Interviewer: The target is a Marinobacterium anti-sigma regulatory factor, a Ser/Thr protein kinase: MSDLSLSRGAERSLQIANRHSEIPRMSLWLEQALSDMGVPSAVRFKFDLSANEAVTNIIDYAFSDERGHQIDLQLTLAGGELSLEIIDDGRAFNPLEFEAEPIPVRLEDATPGGLGVKLIRHYMDRCDYRRKDDVNHLVLVCGL

The starting nanobody, numbered sequentially rather than by an antibody scheme, is: EVQLVESGGGLVQAGGSLRLSCVASGITIDSPFGAWYRQPPGNERDWVATIFIIKTYEADSVKGRFTVSRDNAKNTLYLQMNSLEPEDTATYYCWDILKDIWGQGTLVTVSS

The predicted pose of the binder on its target:
């Protein structure tokens, strides 16, 4: 009965500051955590891309002050579903309802966060947003 | 109206290299996104590589051998394929999420 439940894979967490410079650290953590859980590369890239876009939106739009805040990430593999919960204490803001900007005529004019919502919705099987006790909870889900 | 056209496929010996190109025909808008997929004979279409702005992702089976890139001035997506193996034999497709369109594909055959 040596199985995946012994695992490297049930749950992993990370806390990052609300700064864009933290996003590479999140990506490294996510790649290692998903690899350790045995998640195929075809699914791993979907989560990294989606997490990057969601967290970029949160950093850009959920905080109205200049004080340090933190964003919590929790990755869970259960029942053949992989879920990433992203938690922030910013103002009520659903990064999935951020309206995408028109695709720019020139690439240098791109606004990554705007296109990112379209990508998140394409790659994830389910996306849920809730505001509870002055905290935002975003959950991104993909089946294996 | 808008079509994606892949080119650069062909027959190559194992260990060789090819560079695939994907260009939009007709009027198009610059896109920061590009993806390559492949369909081996008799199999389903598999993800190969993705580029979004400057960040790239490659499937484990091709990592270190294939490189996705984009020439923004030419609106052309590339796949550089090195150290080719017979298992890389497939029809290669590019895909654009904004228009949700696929190219018609370019065949790559890697002989042993």

Designer: Every structure and outcome here is computed from a model's assessment of the interface, not measured.

Interviewer: Suppose we swap in p.Asp30Asn in CDR1 and p.Leu98Arg in CDR3, where the old residues touch target Arg106 and Leu115, respectively. Is that an upgrade?

Designer: No, a large predicted downgrade. Asn30 hydrogen-bonds to the target's Val105 backbone and Arg98 meets target Ile103 and Leu115, while binder Thr50 loses target Phe45. These contacts hardly explain such a drop.

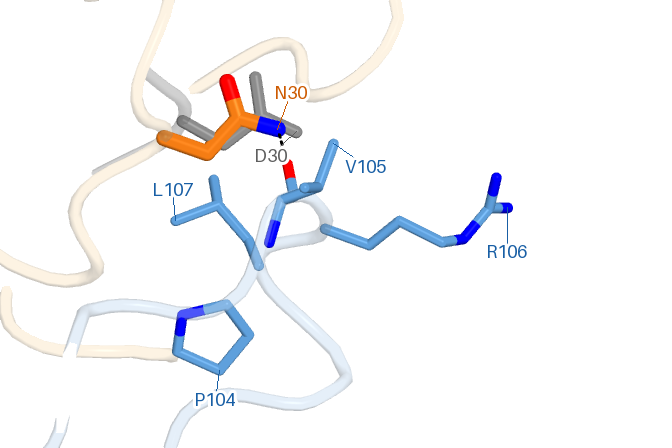
The p.Asp30Asn swap, old side chain gray and new orange, with target Val105, Arg106 and Leu107 in blue. In every panel, a dashed line is a polar contact in that particular model; the text counts only contacts that most of the models share.

Interviewer: Does p.Asp30Asn with p.Ile53Leu and p.Tyr57Arg gain or lose affinity? In CDR2, Ile53 has no stable partner, while Tyr57 lies against target Phe45, Asp48 and Leu49, hydrogen-bonding to Asp48.

Designer: It is predicted to lose heavily, and the model cannot place it reliably. Removing that well-connected ring is a plausible cause.

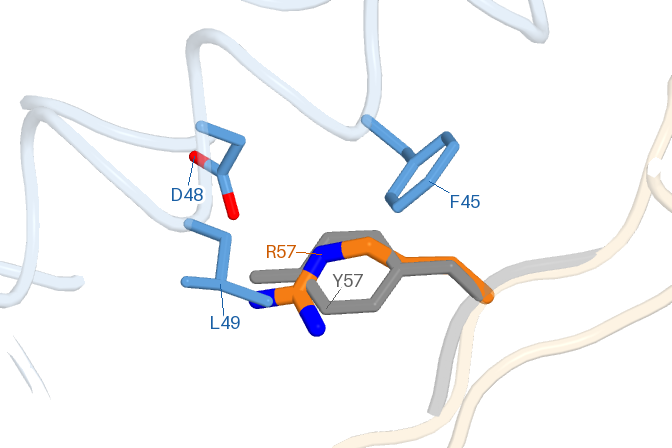
The p.Tyr57Arg swap overlaid on the baseline pose, near target Phe45, Asp48 and Leu49.

Interviewer: Say we introduce p.Phe33Thr and p.Thr50Ser. Phe33 rests on target Leu119, Thr50 on target Phe45. Gain, loss or no real change?

Designer: A large predicted loss. Both smaller residues only graze those partners. CDR3 gains contacts, but binder Phe52, Tyr57 and Asp60 shed some, suggesting looser packing around CDR2.

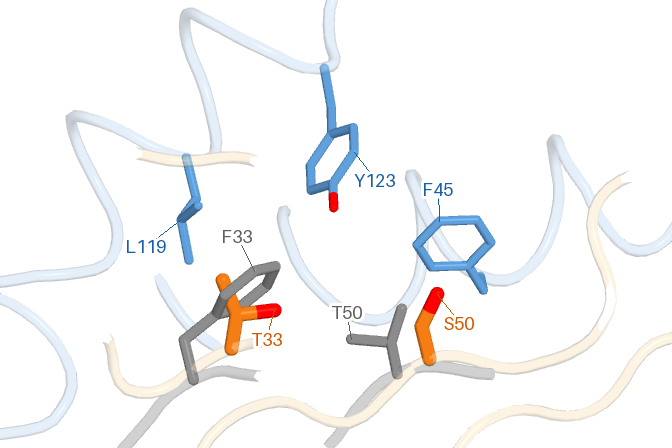
The p.Phe33Thr and p.Thr50Ser swaps with target Phe45, Leu119 and Tyr123.

Interviewer: Is binding diminished with p.Pro32Val and p.Ala59Gly? Pro32 touches target Leu107 and Leu115, and Ala59 brushes target Ser41.

Designer: Yes, diminished in the prediction. Val32 keeps only target Leu115, and Gly59 stays marginal. Both swaps may make the backbone more flexible.

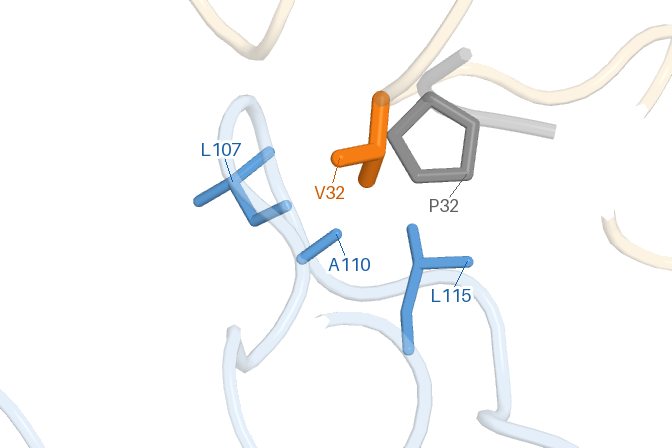
The p.Pro32Val swap with target Leu107, Ala110 and Leu115.

Interviewer: Would p.Asp30Ser and p.Phe33Val, at the contacts with target Arg106 and Leu119, be an upgrade?

Designer: No, more of a wash in the model, so the starting design remains the baseline. Ser30 bonds to the target's Val105 backbone. Val33 scarcely reaches target Leu119, but binder Leu98 picks that up and binder Ile97 meets target Tyr123, perhaps compensating.

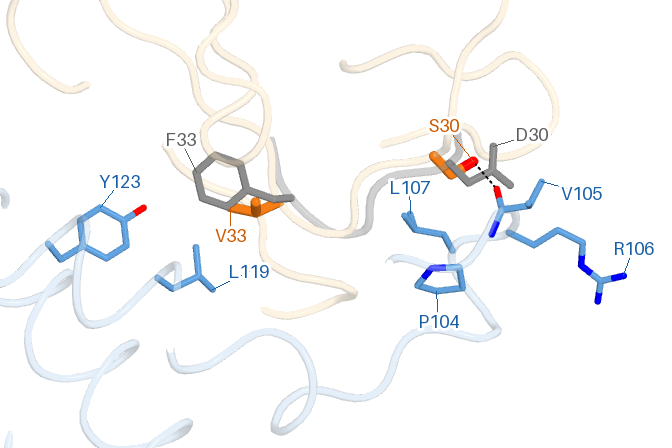
The p.Asp30Ser and p.Phe33Val swaps with target Val105, Arg106, Leu119 and Tyr123.

Interviewer: Assess p.Phe52Tyr with p.Lys55Leu in CDR2. Phe52 touches target Glu53, Leu115 and Leu119. Lys55 hydrogen-bonds to target Ser27 and forms a salt bridge with target Asp48.

Designer: They are predicted to gain affinity, and both enter the baseline. Tyr52 keeps the ring's contacts, adds target Leu49 and hydrogen-bonds to target Glu53. Leu55 trades the polar links for packing against target Asn52. Tyrosine probably suits a greasy patch with an acidic edge, though either swap could drive the gain.

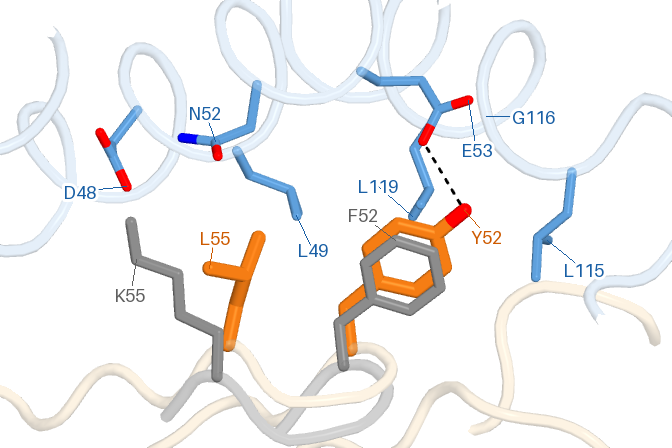
The p.Phe52Tyr and p.Lys55Leu swaps with target Asp48, Leu49, Asn52 and Glu53.

Interviewer: In this baseline, Asp30 touches target Val105, and Phe33 target Leu119. Say we add p.Asp30Glu and p.Phe33Tyr. Gain, loss or neither?

Designer: A predicted loss. Glu30 bonds to the target's Leu107 backbone and Tyr33 to target Tyr123, but binder Tyr57 loses a baseline hydrogen bond to the target's Leu49 backbone. The new bonds may come at the expense of CDR2's fit.

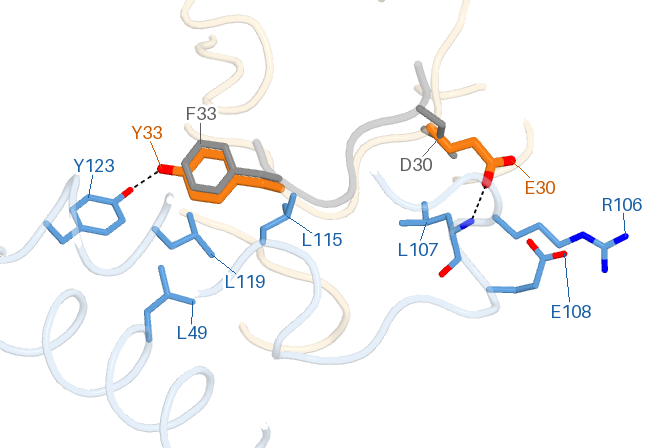
The p.Asp30Glu and p.Phe33Tyr swaps with target Leu49, Leu107, Leu119 and Tyr123.

Interviewer: Is binding diminished with p.Glu58Tyr and p.Leu98Glu? Glu58 has no lasting contact, and Leu98 leans on target Leu115.

Designer: Yes, predicted binding falls sharply. Tyr58 skims target Ser41, while Glu98 keeps target Leu115 and bonds through its backbone to target Lys118. Binder Tyr57 again loses its bond to target Leu49, and binder Ile97 its packing on Lys118. Why the drop is so large is unclear.

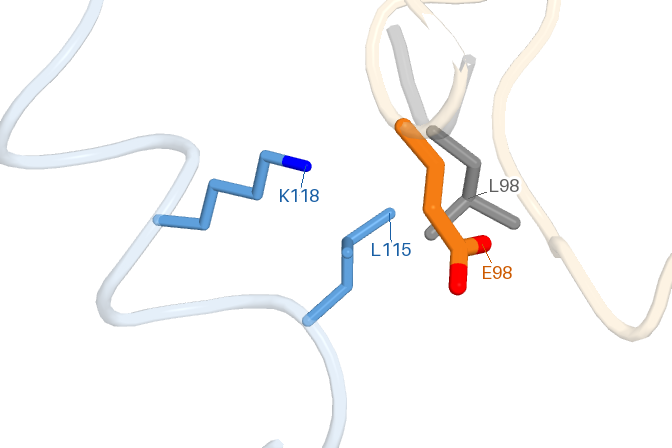
The p.Leu98Glu swap with target Leu115 and Lys118.

Interviewer: Suppose this round pairs p.Leu98Glu, at that same target Leu115 contact, with p.Asp100Glu, where Asp100 has no steady partner. An upgrade?

Designer: Yes, a predicted upgrade, and both are carried forward. Glu98 makes the same contacts as last round, and Glu100 forms a salt bridge with target Lys118. Glutamate's extra carbon probably brings the charge within reach.

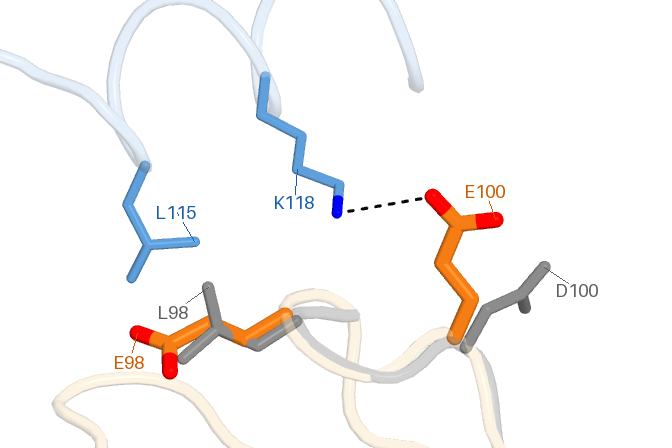
The p.Leu98Glu and p.Asp100Glu swaps with target Leu115 and Lys118.

Interviewer: Assess p.Tyr52Phe, p.Tyr57Arg and p.Glu98Arg together. The old residues' bonding partners include target Glu53, Asp48 and Lys118, respectively.

Designer: Expect a large loss of affinity, with no dependable pose to inspect. Losing both tyrosines' hydrogen bonds and putting positive charge near target Lys118 could each contribute.

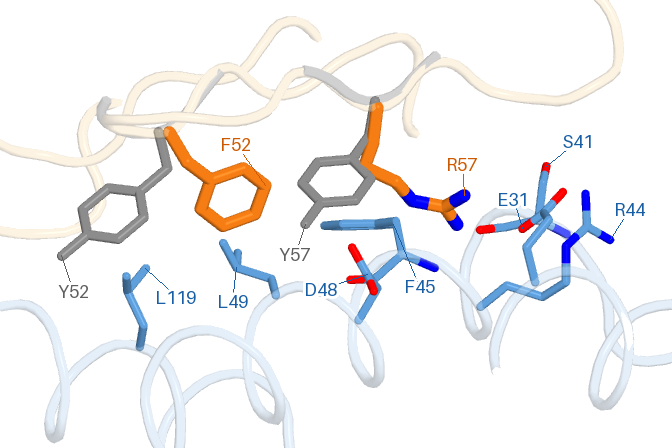
The p.Tyr52Phe and p.Tyr57Arg swaps overlaid on the baseline pose, near target Phe45, Asp48, Leu49 and Leu119.

Interviewer: Say we combine p.Thr50Leu with p.Tyr57Arg. Both old residues touch target Phe45, and Tyr57 also holds target Asp48 and Leu49. Gain, loss or no change?

Designer: A large computed loss. Leu50 meets target Phe45 and Leu49, and Arg57 forms a salt bridge with target Asp48, but binder Leu55 leaves target Asn52. Every Arg57 variant so far fares badly, suggesting that a charge pair cannot replace the ring's packing, although the swap never appears alone.

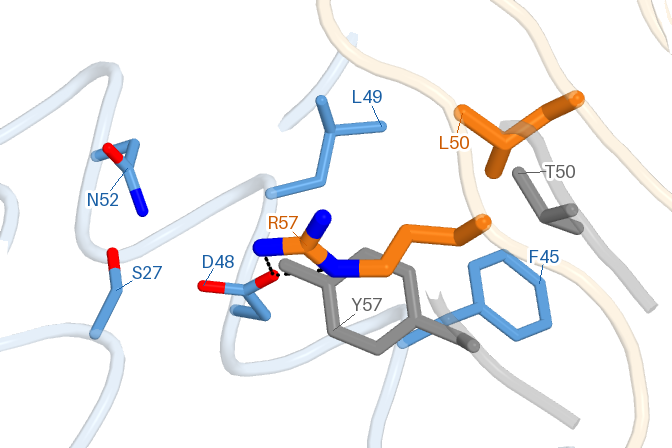
The p.Thr50Leu and p.Tyr57Arg swaps with target Phe45, Asp48, Leu49 and Asn52.

Interviewer: Is binding diminished with p.Ser31Thr, p.Ile53Arg and p.Glu58Tyr? None of the old residues consistently touches the target.

Designer: No, it is predicted to be enhanced, and all three join the baseline. Thr31, Arg53 and Tyr58 merely brush target Leu115, Glu53 and Ser41, respectively. Attraction between binder Arg53 and target Glu53 might help, but such faint contacts leave the gain unexplained.

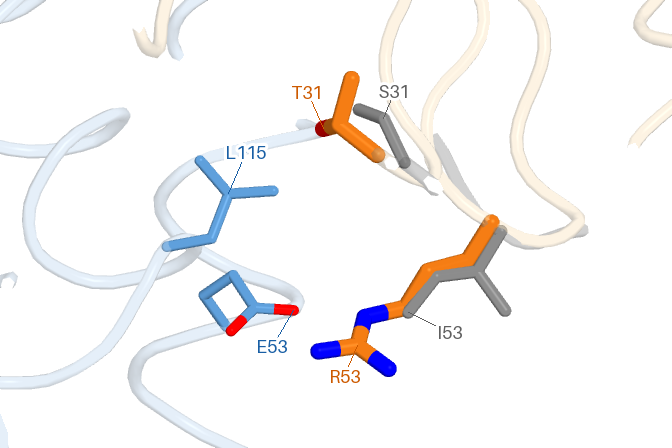
The p.Ile53Arg and p.Ser31Thr swaps with target Glu53 and Leu115.

Interviewer: Would p.Tyr52Ala, p.Tyr58Phe and p.Trp95Phe be an upgrade? Tyr52 sits among target Glu53 and nearby leucines, Tyr58 grazes target Ser41, and Trp95 lies against target His122.

Designer: No, a predicted downgrade, with a different pose. Phe58 makes a backbone hydrogen bond with target Ser41, but Ala52 and Phe95 hardly reach the target. Shrinking two large side chains probably removes support for the earlier orientation.

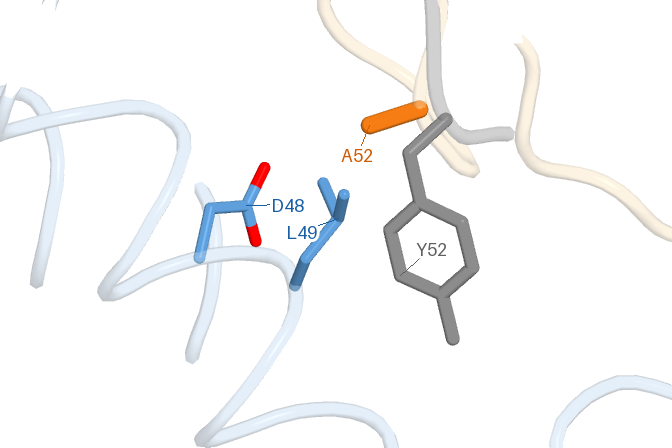
The p.Tyr52Ala swap near target Asp48 and Leu49, with the old binder overlaid on the new pose.

Interviewer: Assess p.Leu55Asn with p.Ile97Leu. Leu55 touches target Asn52, while Ile97 contacts target Lys118, Leu119 and His122, with a backbone bond to Lys118.

Designer: They are expected to lose affinity. Asn55 only skims target Asp48 and Asn52, and Leu97 adds target Leu115 but lacks the backbone bond. Either weakened contact could be responsible.

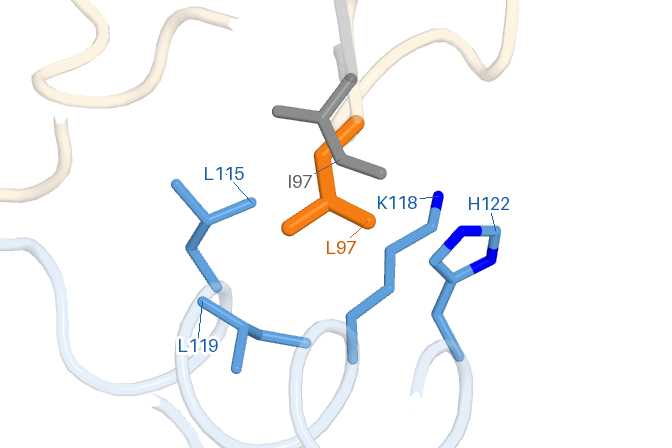
The p.Ile97Leu swap with target Leu115, Lys118, Leu119 and His122.

Interviewer: Say we introduce p.Asp30Glu, p.Arg53Pro and p.Tyr57Pro. Asp30 now has no regular partner, Arg53 brushes target Glu53, and Tyr57 holds target Phe45, Asp48 and Leu49. Gain, loss or neither?

Designer: A large predicted loss, with no trustworthy placement. The Tyr57 ring and hydroxyl are gone, and two prolines may distort CDR2.

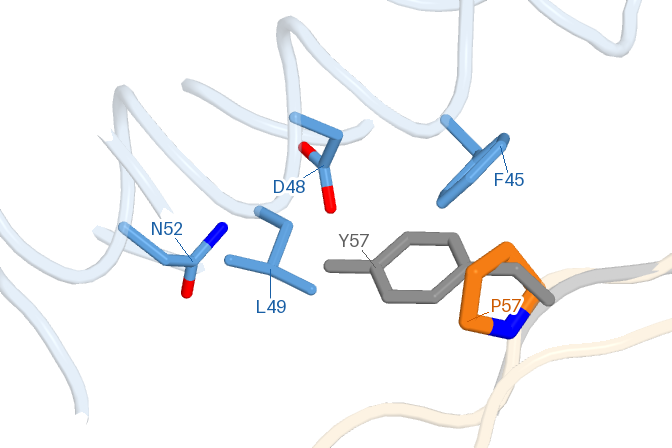
The p.Tyr57Pro swap overlaid on the baseline pose, near target Phe45, Asp48, Leu49 and Asn52.

Interviewer: Which design comes out best?

Designer: The one carrying p.Ser31Thr, p.Phe52Tyr, p.Ile53Arg, p.Lys55Leu, p.Glu58Tyr, p.Leu98Glu and p.Asp100Glu. Its interface is confidently modelled, and it is predicted to bind far better than the start: EVQLVESGGGLVQAGGSLRLSCVASGITIDTPFGAWYRQPPGNERDWVATIYRILTYYADSVKGRFTVSRDNAKNTLYLQMNSLEPEDTATYYCWDIEKEIWGQGTLVTVSS

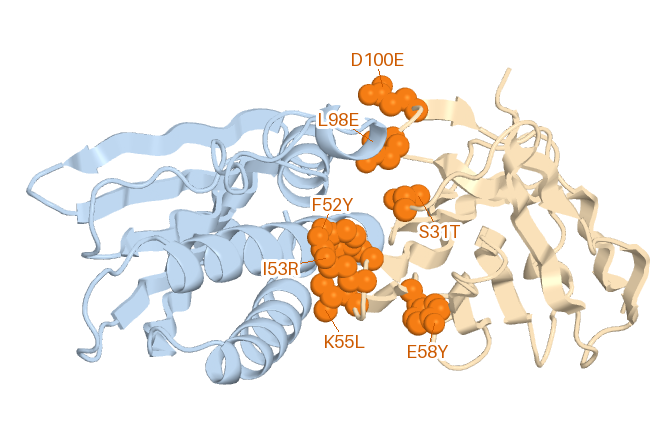
The final complex, target pale blue and binder pale orange, with changed side chains as orange spheres.

Interviewer: What does this target want from a binder?

Designer: The predictions favor hydrophobic packing on its helices, edged with polar bonds. In CDR2, that means Tyr57 against target Phe45, Asp48 and Leu49, Tyr52 between the target's leucines and Glu53, and nonpolar Leu55 beside target Asn52. In CDR3, they favor bulky Trp95 and branched Ile97 at target His122, with acidic Glu100 reaching target Lys118.

Binder Pro32 and Phe33 cover target Leu115 and Leu119, binder Trp47 and Thr50 cover target Phe45, and binder Asp60 pairs with target Arg44.

The predictions disfavor variants that replace binder Tyr57, shrink Tyr52 and Trp95 together, or put arginine at binder position 98. Swaps need judging in combination, since binder Glu98 and Tyr58 fare badly when introduced together, yet both belong to the best design.